# Substitutions in a nanobody designed against ZapA

The target is cell division protein ZapA from Pseudomonadota: MTLDVSILGRDYRVACRESERAELLEAVQFVDRRMREIRDSGKVNGAERIAVMAGLNIAHELLRSKSGNGSAAAAASFDTSAIQRRISAMQSAIDRAMAEQDKLF

The starting nanobody, numbered sequentially along its chain, is: QVQLVESGGGLVQPGGSLRLSCAASGFSFEVYSFYWVRQAPGKGPEWLSHMFALLNGTKYTDSVKGRFTISRDNAKNTLYLQMNSLKPDDTAVYYCVAEGDALLDIYYWGQGTQVTVSS

Co-folded model of the target and the binder:
């Protein structure tokens, strides 16, 4: 059978088995939403480049999800520097407030 | 505007349980990956768990594996962390982190919720 689907506002005709229809429609929805998030980021111009980035993002995430259980490499894939900066900023604001209290004379 | 709001923290005795929630808005929740990160007093941040957007894949750091369970409800735009068998060492501020795209550096952070495990 064939399905008419829309991805990032463009129409495609895709062949599939009837038994695969539900999974294919789910995949279409996922890709369309991922491409819309990439487009809305403003970091990538043009539908072709957005599609390439979406494909790369999906493949990269799949490979990351398949890396070994509990490995230090999988645990370290997350960049903690942003969380550390936010926590440090909150601590600095508290420290400044306490220091200002001591200086009020 | 993107918003992540953690809740469900509090004071609990050792051996107890808590369920943290992270309510999200302002993006397509179902295509984002998520992390739970915690920071204990006087320590650096610690990555705990990762929930992938694809195939509902999950990963855990060794210190929480078997005790903590990450889950998501796409209909409610909410991420959860079920924490069982809590220990004093689990005392920390817990953060929800949304990952839109690791290659494009698209991340959003919650403000955190305090968990205190004390007898």
């Amino acid at each position: 059978m064939t399905l008419d689907v829309s991805i990032l506002g463009r129409d495609y005709r895709v062949a599939c088995r009837e038994s695969e229809r539900a999974e294919l429609l789910e995949a279409v929805q996922f890709v369309d939403r991922r491409m819309r998030e990439i487009r809305d980021s403003g970091k990538v111009n043009g539908a072709e480049r957005i599609a390439v980035m979406a494909g790369l993002n999906i493949a990269h995430e799949l490979l990351r999800s398949k890396s070994g259980n509990g490995s230090a490499a999988a645990a370290a894939s997350f960049d903690t520097s942003a969380i550390q900066r936010r926590i440090s900023a909150m601590q600095s604001a508290i420290d400044r407030a306490m220091a200002e209290q001591d200086k009020l004379f | 505007q993107v918003q992540l709001v953690e809740s469900g923290g509090g004071l609990v005795q050792p051996g107890g349980s808590l369920r943290l929630s992270c309510a999200a808005s302002g993006f397509s929740f179902e295509v984002y990956s998520f992390y739970w990160v915690r920071q204990a007093p006087g320590k650096g941040p610690e990555w705990l768990s990762h929930m992938f957007a694809l195939l509902n894949g999950t990963k855990y750091t060794d210190s929480v594996k078997g005790r903590f369970t990450i889950s998501r409800d796409n209909a409610k735009n909410t991420l959860y962390l079920q924490m069982n068998s809590l220990k004093p060492d689990d005392t920390a501020v817990y953060y929800c982190v949304a990952e839109g795209d690791a290659l494009l550096d698209i991340y959003y952070w919650g403000q955190g919720t305090q968990v205190t495990v004390s007898s």

All structures and binding outcomes described here are computational estimates, and none has been measured.

## N56G

The starting design is the first template, the best design so far, against which a variant is judged. N56G removes the side chain of its CDR2 residue Asn56, which has no steady target contact. The substitution is predicted to impair binding. The variant cannot be placed reliably on ZapA, and contacts do not explain the loss.

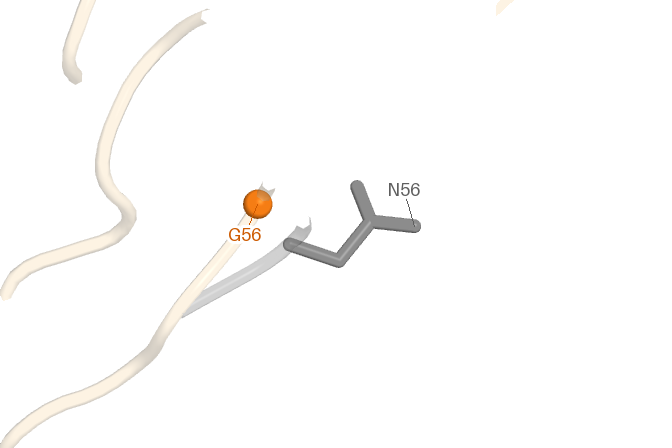
N56G superimposed on the template's pose, with the old side chain gray, the new residue orange and no target residue (blue in other close-ups) near enough to draw. Dashes in these pictures mark polar contacts in a single prediction; some don't hold up in repeat predictions, and the text doesn't count them.

## L103A

Leu103 in CDR3 rests against Met53, Leu56 and His60 of ZapA. Shortening it to alanine is predicted to be deleterious. The resulting pose is uncertain, but a methyl group is probably too small to cover this largely hydrophobic patch.

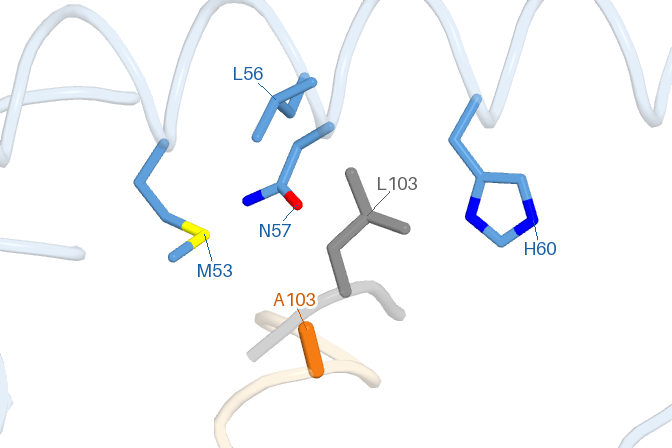
L103A beside target Met53, Leu56, Asn57 and His60.

## F27V, S28G and E99P

In CDR1, Phe27 grazes target Glu37 and Ser28 hydrogen-bonds to it, while Glu99 in CDR3 forms a salt bridge with target Arg64. Replacing all three leaves the variant far behind in the prediction, without a dependable pose. Lost polar contacts or proline's backbone constraint could be responsible.

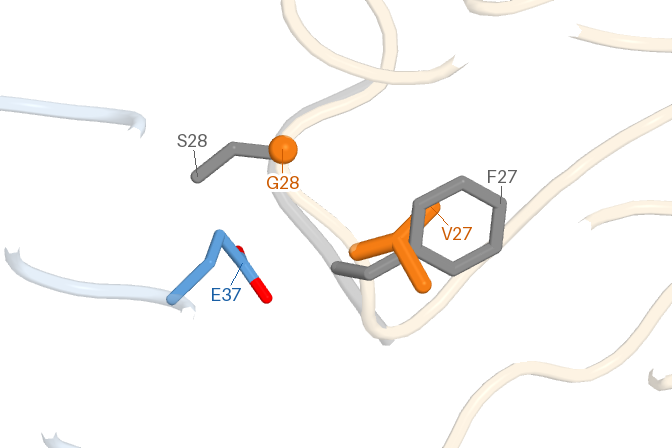
S28G and F27V near target Glu37, superimposed on the template's pose.

## E30T, S33F and D105I

The binder's Glu30 pairs with target Arg33 and its Ser33 hydrogen-bonds to target Glu61, both from CDR1; Asp105 in CDR3 only brushes target Lys43. With these three substitutions the modelled interface deteriorates sharply. No clear binding mode emerges. Threonine cannot keep the salt bridge, nor phenylalanine the side-chain hydrogen bond, but their effects cannot be separated.

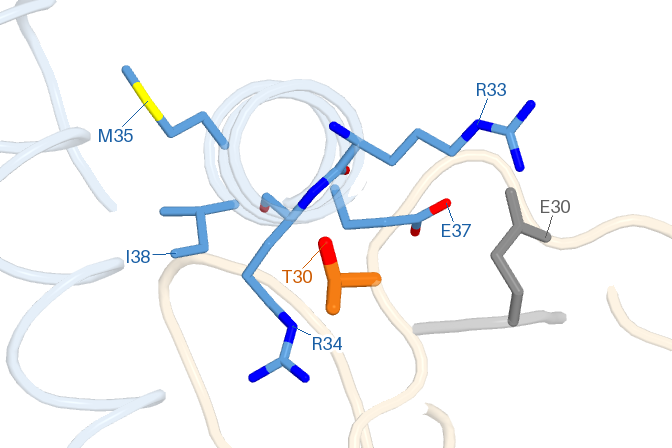
E30T, overlaid on the template's pose, with target Arg33, Arg34 and Glu37.

## Y32P, K59E and E99Q

Tyr32 in CDR1 lies against target Glu37 and hydrogen-bonds to it. Lys59 in CDR2 bonds to the target backbone at Arg64 and Ser67, and Glu99 pairs with that arginine's side chain. The combination is predicted to impair binding severely, and its placement is unresolved. Each substitution plausibly weakens a polar contact: the tyrosine hydroxyl disappears, the lysine's charge is reversed and the glutamate is neutralized.

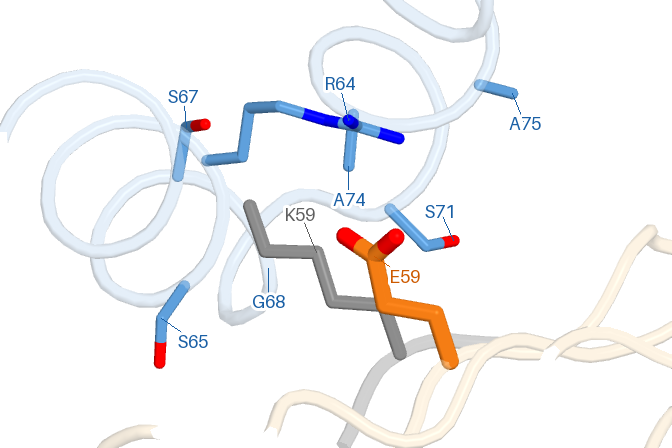
K59E with target Arg64, Ser65, Ser67 and Gly68.

## F52R, D101N and Y107F

Phe52 in CDR2 lies across Glu61, Arg64 and Ser65 of ZapA. In CDR3, Asp101 hydrogen-bonds to target Asn57, and Tyr107 lightly touches target Phe78. This variant comes out far behind in the prediction and has no trustworthy pose. A positive charge next to target Arg64 may be unfavorable, although F52R is not tested alone.

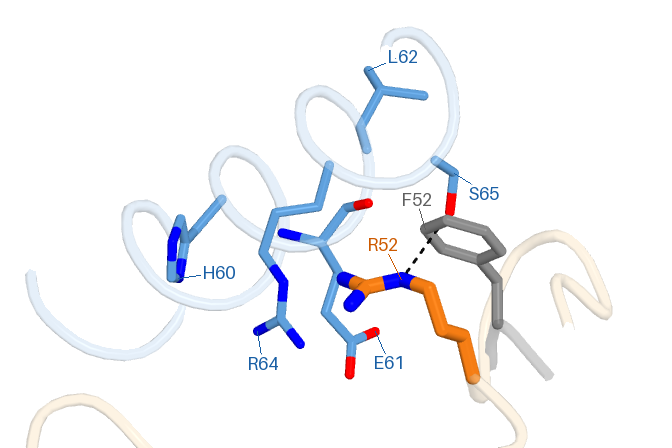
F52R facing target Glu61, Arg64 and Ser65.

## L54N

Leu54 in CDR2 nestles among target Phe30, Ile58 and Glu61, and its backbone bonds to the glutamate. Asparagine here is predicted to be strongly deleterious. The complex is not modelled with confidence, but since the two side chains are similar in size, the likely problem is a polar amide among hydrophobic neighbors.

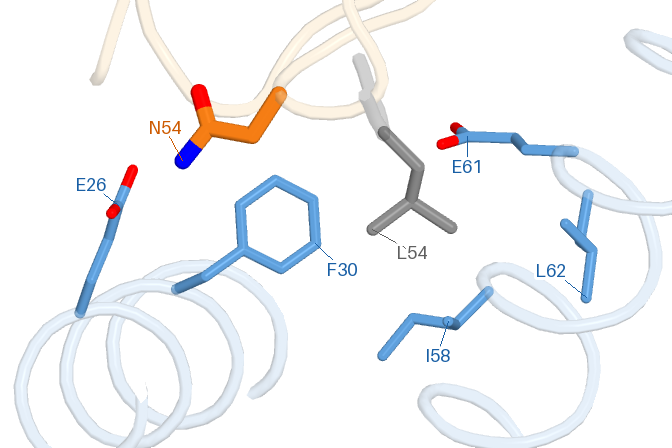
L54N with target Phe30, Ile58 and Glu61.

## F52W

This substitution enlarges the binder ring that covers target Glu61, Arg64 and Ser65. It is predicted to impair binding. The geometry remains uncertain, though the indole may be too bulky to sit against this stretch of helix.

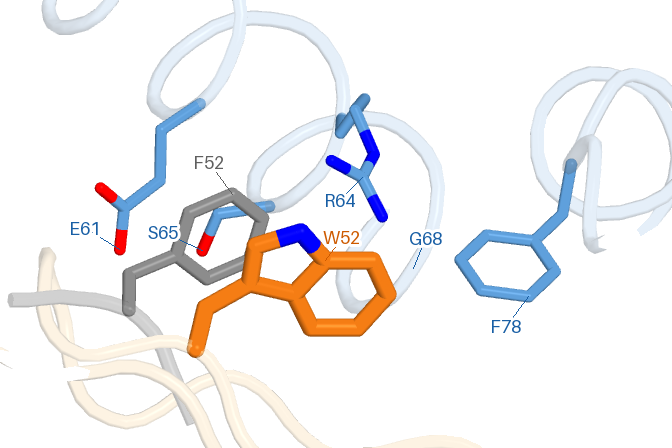
F52W near target Glu61, Arg64, Ser65 and Phe78.

## Y35F, L103F and Y107F

Tyr35 in CDR1 hydrogen-bonds to target Arg64 and contacts target Phe78. It becomes phenylalanine, as do Leu103, on the target's Met53 patch, and the peripheral Tyr107. The set is predicted to be neutral. Phe35 only skims target Arg64, Phe103 keeps target Leu56 and His60 but not Met53, and Phe107 grazes target Arg86. Both hydroxyls appear dispensable in this combination.

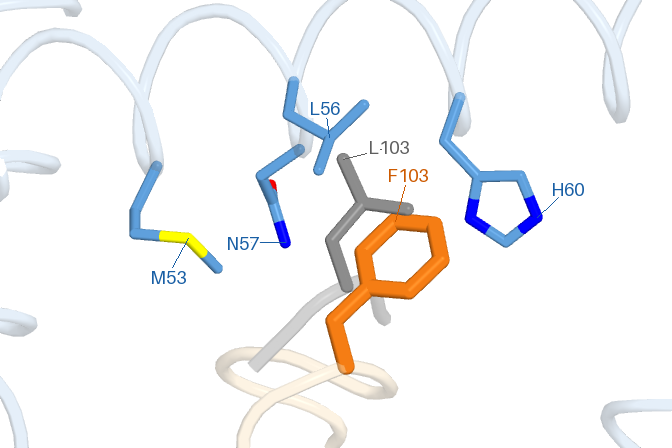
L103F beside target Met53, Leu56, Asn57 and His60.

## L103W

Tryptophan replaces the CDR3 leucine that touches target Met53, Leu56 and His60. The variant comes out level in the prediction. Trp103 retains the last two contacts, while the backbones of binder Gly100 and Asp105 gain hydrogen bonds to target Asn57 and Lys43, respectively. The site seems to need hydrophobic bulk without rewarding more than leucine provides.

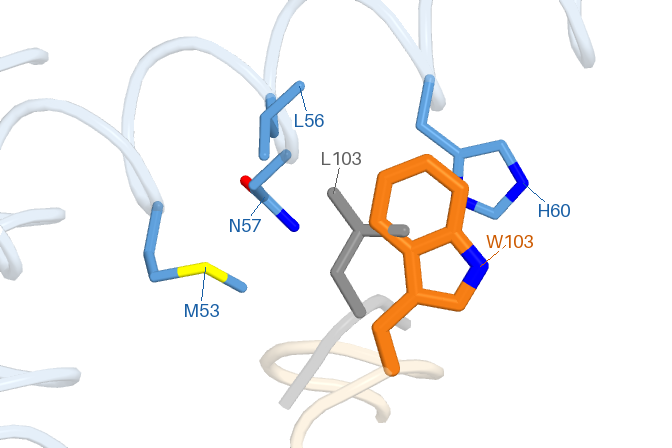
L103W with target Met53, Leu56, Asn57 and His60.

## F52H

Histidine puts a smaller, polar ring in place of Phe52, over target Glu61, Arg64 and Ser65. The modelled interface deteriorates greatly, and no pose is well supported. Despite these polar neighbors, the position probably needs a nonpolar surface to lie against their aliphatic portions.

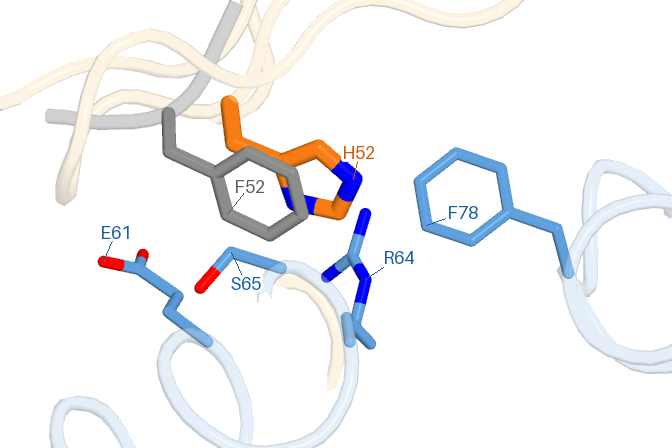
F52H near target Glu61, Arg64 and Ser65.

## F27Y, F52L and L103F

These substitutions alter Phe27, at the edge of target Glu37; Phe52, on the helix around target Arg64; and Leu103, on the Met53 patch. Predicted binding is essentially unchanged. Tyr27 brushes target Arg33, Leu52 keeps all three of phenylalanine's partners, and Phe103 adds target Asn57, while binder Lys59 loses its hold on target Ser65 and Ser67. In this context, a moderately sized hydrophobe seems sufficient at position 52, aromatic or not.

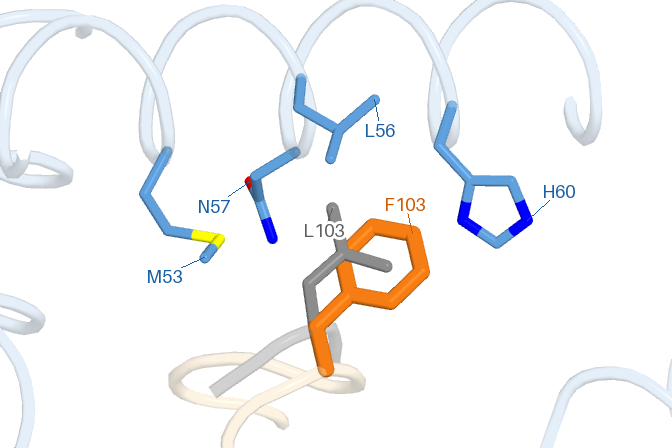
L103F against target Met53, Leu56, Asn57 and His60.

## Y35I

Isoleucine replaces the CDR1 tyrosine that hydrogen-bonds to target Arg64 and leans on target Phe78. The substitution is predicted to be neutral. Ile35 retains only the Phe78 contact, suggesting, as Y35F does, that the hydrogen bond contributes little.

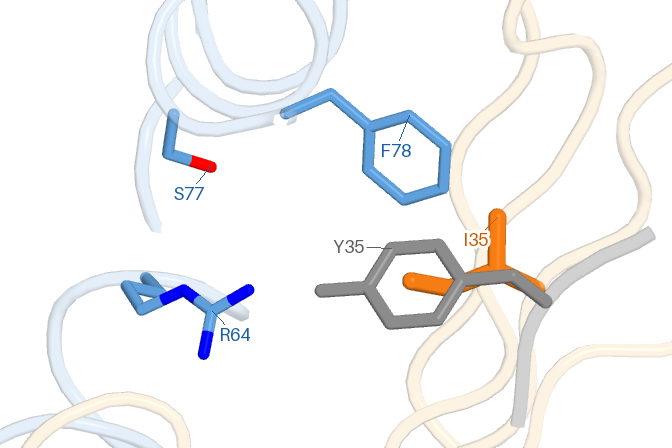
Y35I with target Arg64, Ser77 and Phe78.

## D105E

This substitution lengthens a CDR3 acid that makes only marginal contact with target Lys43. The modelled interface neither improves nor deteriorates appreciably. Glu105 is just as loosely engaged, so the extra reach apparently yields no stable salt bridge. None of the substitutions so far is retained.

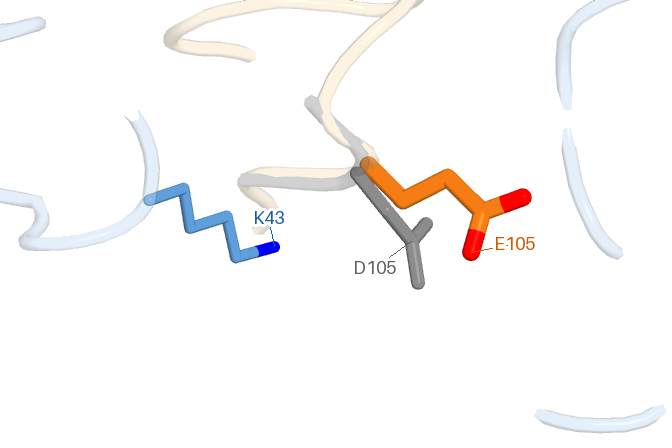
D105E near target Lys43.

## F27N, N56G and G57I

Phe27 grazes target Glu37, while Asn56 and Gly57 in CDR2 make no lasting contact with ZapA. Together the substitutions are predicted to improve binding, and this variant becomes the template. Ile57 now rests on target Ser65, whereas Asn27 and Gly56 have no steady partner. Elsewhere, binder Tyr108 gains a hydrogen bond to target Glu37, and Phe52 loses contact with target Glu61. The isoleucine's added packing may help, but credit belongs to the set. N56G is unfavorable alone, so its effect may depend on context.

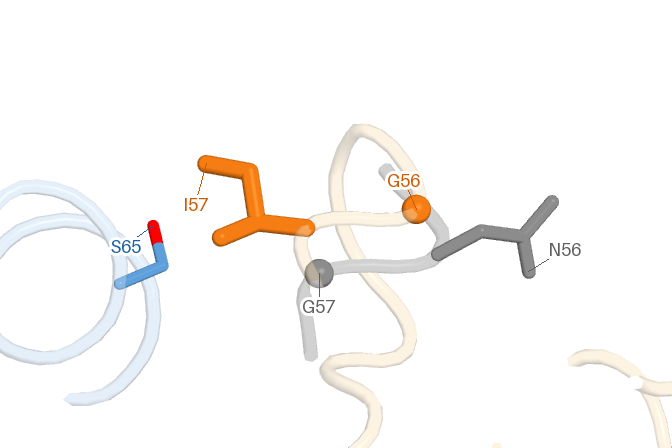
G57I and N56G near target Ser65.

## L104A

In the new template, Leu104 of CDR3 sits among target Ile38, Lys43, Val44 and Met53, with a backbone hydrogen bond to the lysine. The alanine variant comes out behind in the prediction and is not kept. Ala104 only grazes target Lys43, and binder Leu103 loses its contact with target Met53. Leucine probably fills a hydrophobic recess and steadies the loop.

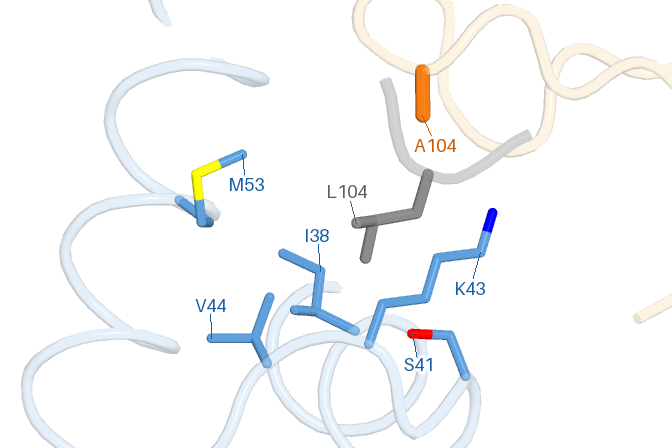
L104A with target Ile38, Lys43, Val44 and Met53.

## G100L

Gly100 in CDR3 has no side chain and scarcely reaches target Glu37. Leucine is predicted to be beneficial and is carried forward. Leu100 settles against target Glu37 and Ile38, probably filling space that glycine leaves empty. The gain comes despite the loss of binder Asp101's hydrogen bond to target Asn57 and of Leu103's contact with target Met53.

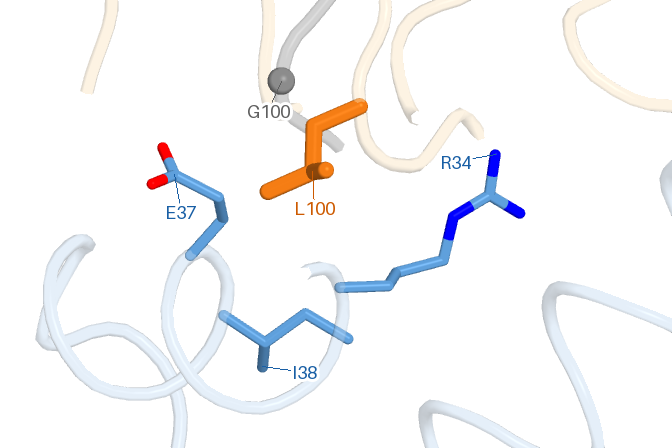
G100L with target Arg34, Glu37 and Ile38.

## The final design and what ZapA asks of a binder

The best design carries F27N, N56G, G57I and G100L. It comes out far ahead of the start in the prediction, although its modelled interface is only moderately certain.

Its sequence is: QVQLVESGGGLVQPGGSLRLSCAASGNSFEVYSFYWVRQAPGKGPEWLSHMFALLGITKYTDSVKGRFTISRDNAKNTLYLQMNSLKPDDTAVYYCVAELDALLDIYYWGQGTQVTVSS

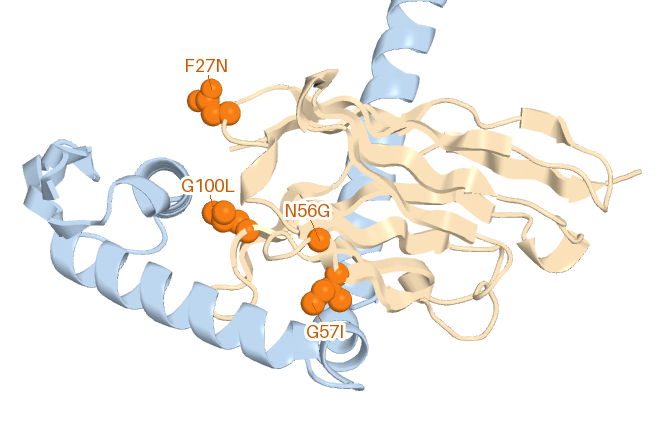
The final complex, with ZapA pale blue, the nanobody pale orange and side chains that differ from the start as orange spheres.

The predictions favor well-fitted hydrophobic side chains on ZapA's helical surface. On the binder, that means leucine at 54 against target Phe30 and Ile58, at 100 against Glu37 and Ile38, and at 104 against Val44 and Met53. Position 103 accepts leucine or a large aromatic over target Leu56 and His60. Position 52 suits phenylalanine, or leucine in the one combination tried, and isoleucine at 57 belongs to a favorable set. Positions 35 and 105 tolerate some variation.

Polar contacts in the final model join binder Glu30 to target Arg33, Tyr32 to Glu37, Ser33 to Glu61, Glu99 to Arg64, and Lys59 to the target backbone. Keeping them is prudent, though they are substituted only in groups. The predictions disfavor alanine at 103 or 104, asparagine at 54, histidine or tryptophan at 52, and glycine at 56 on its own.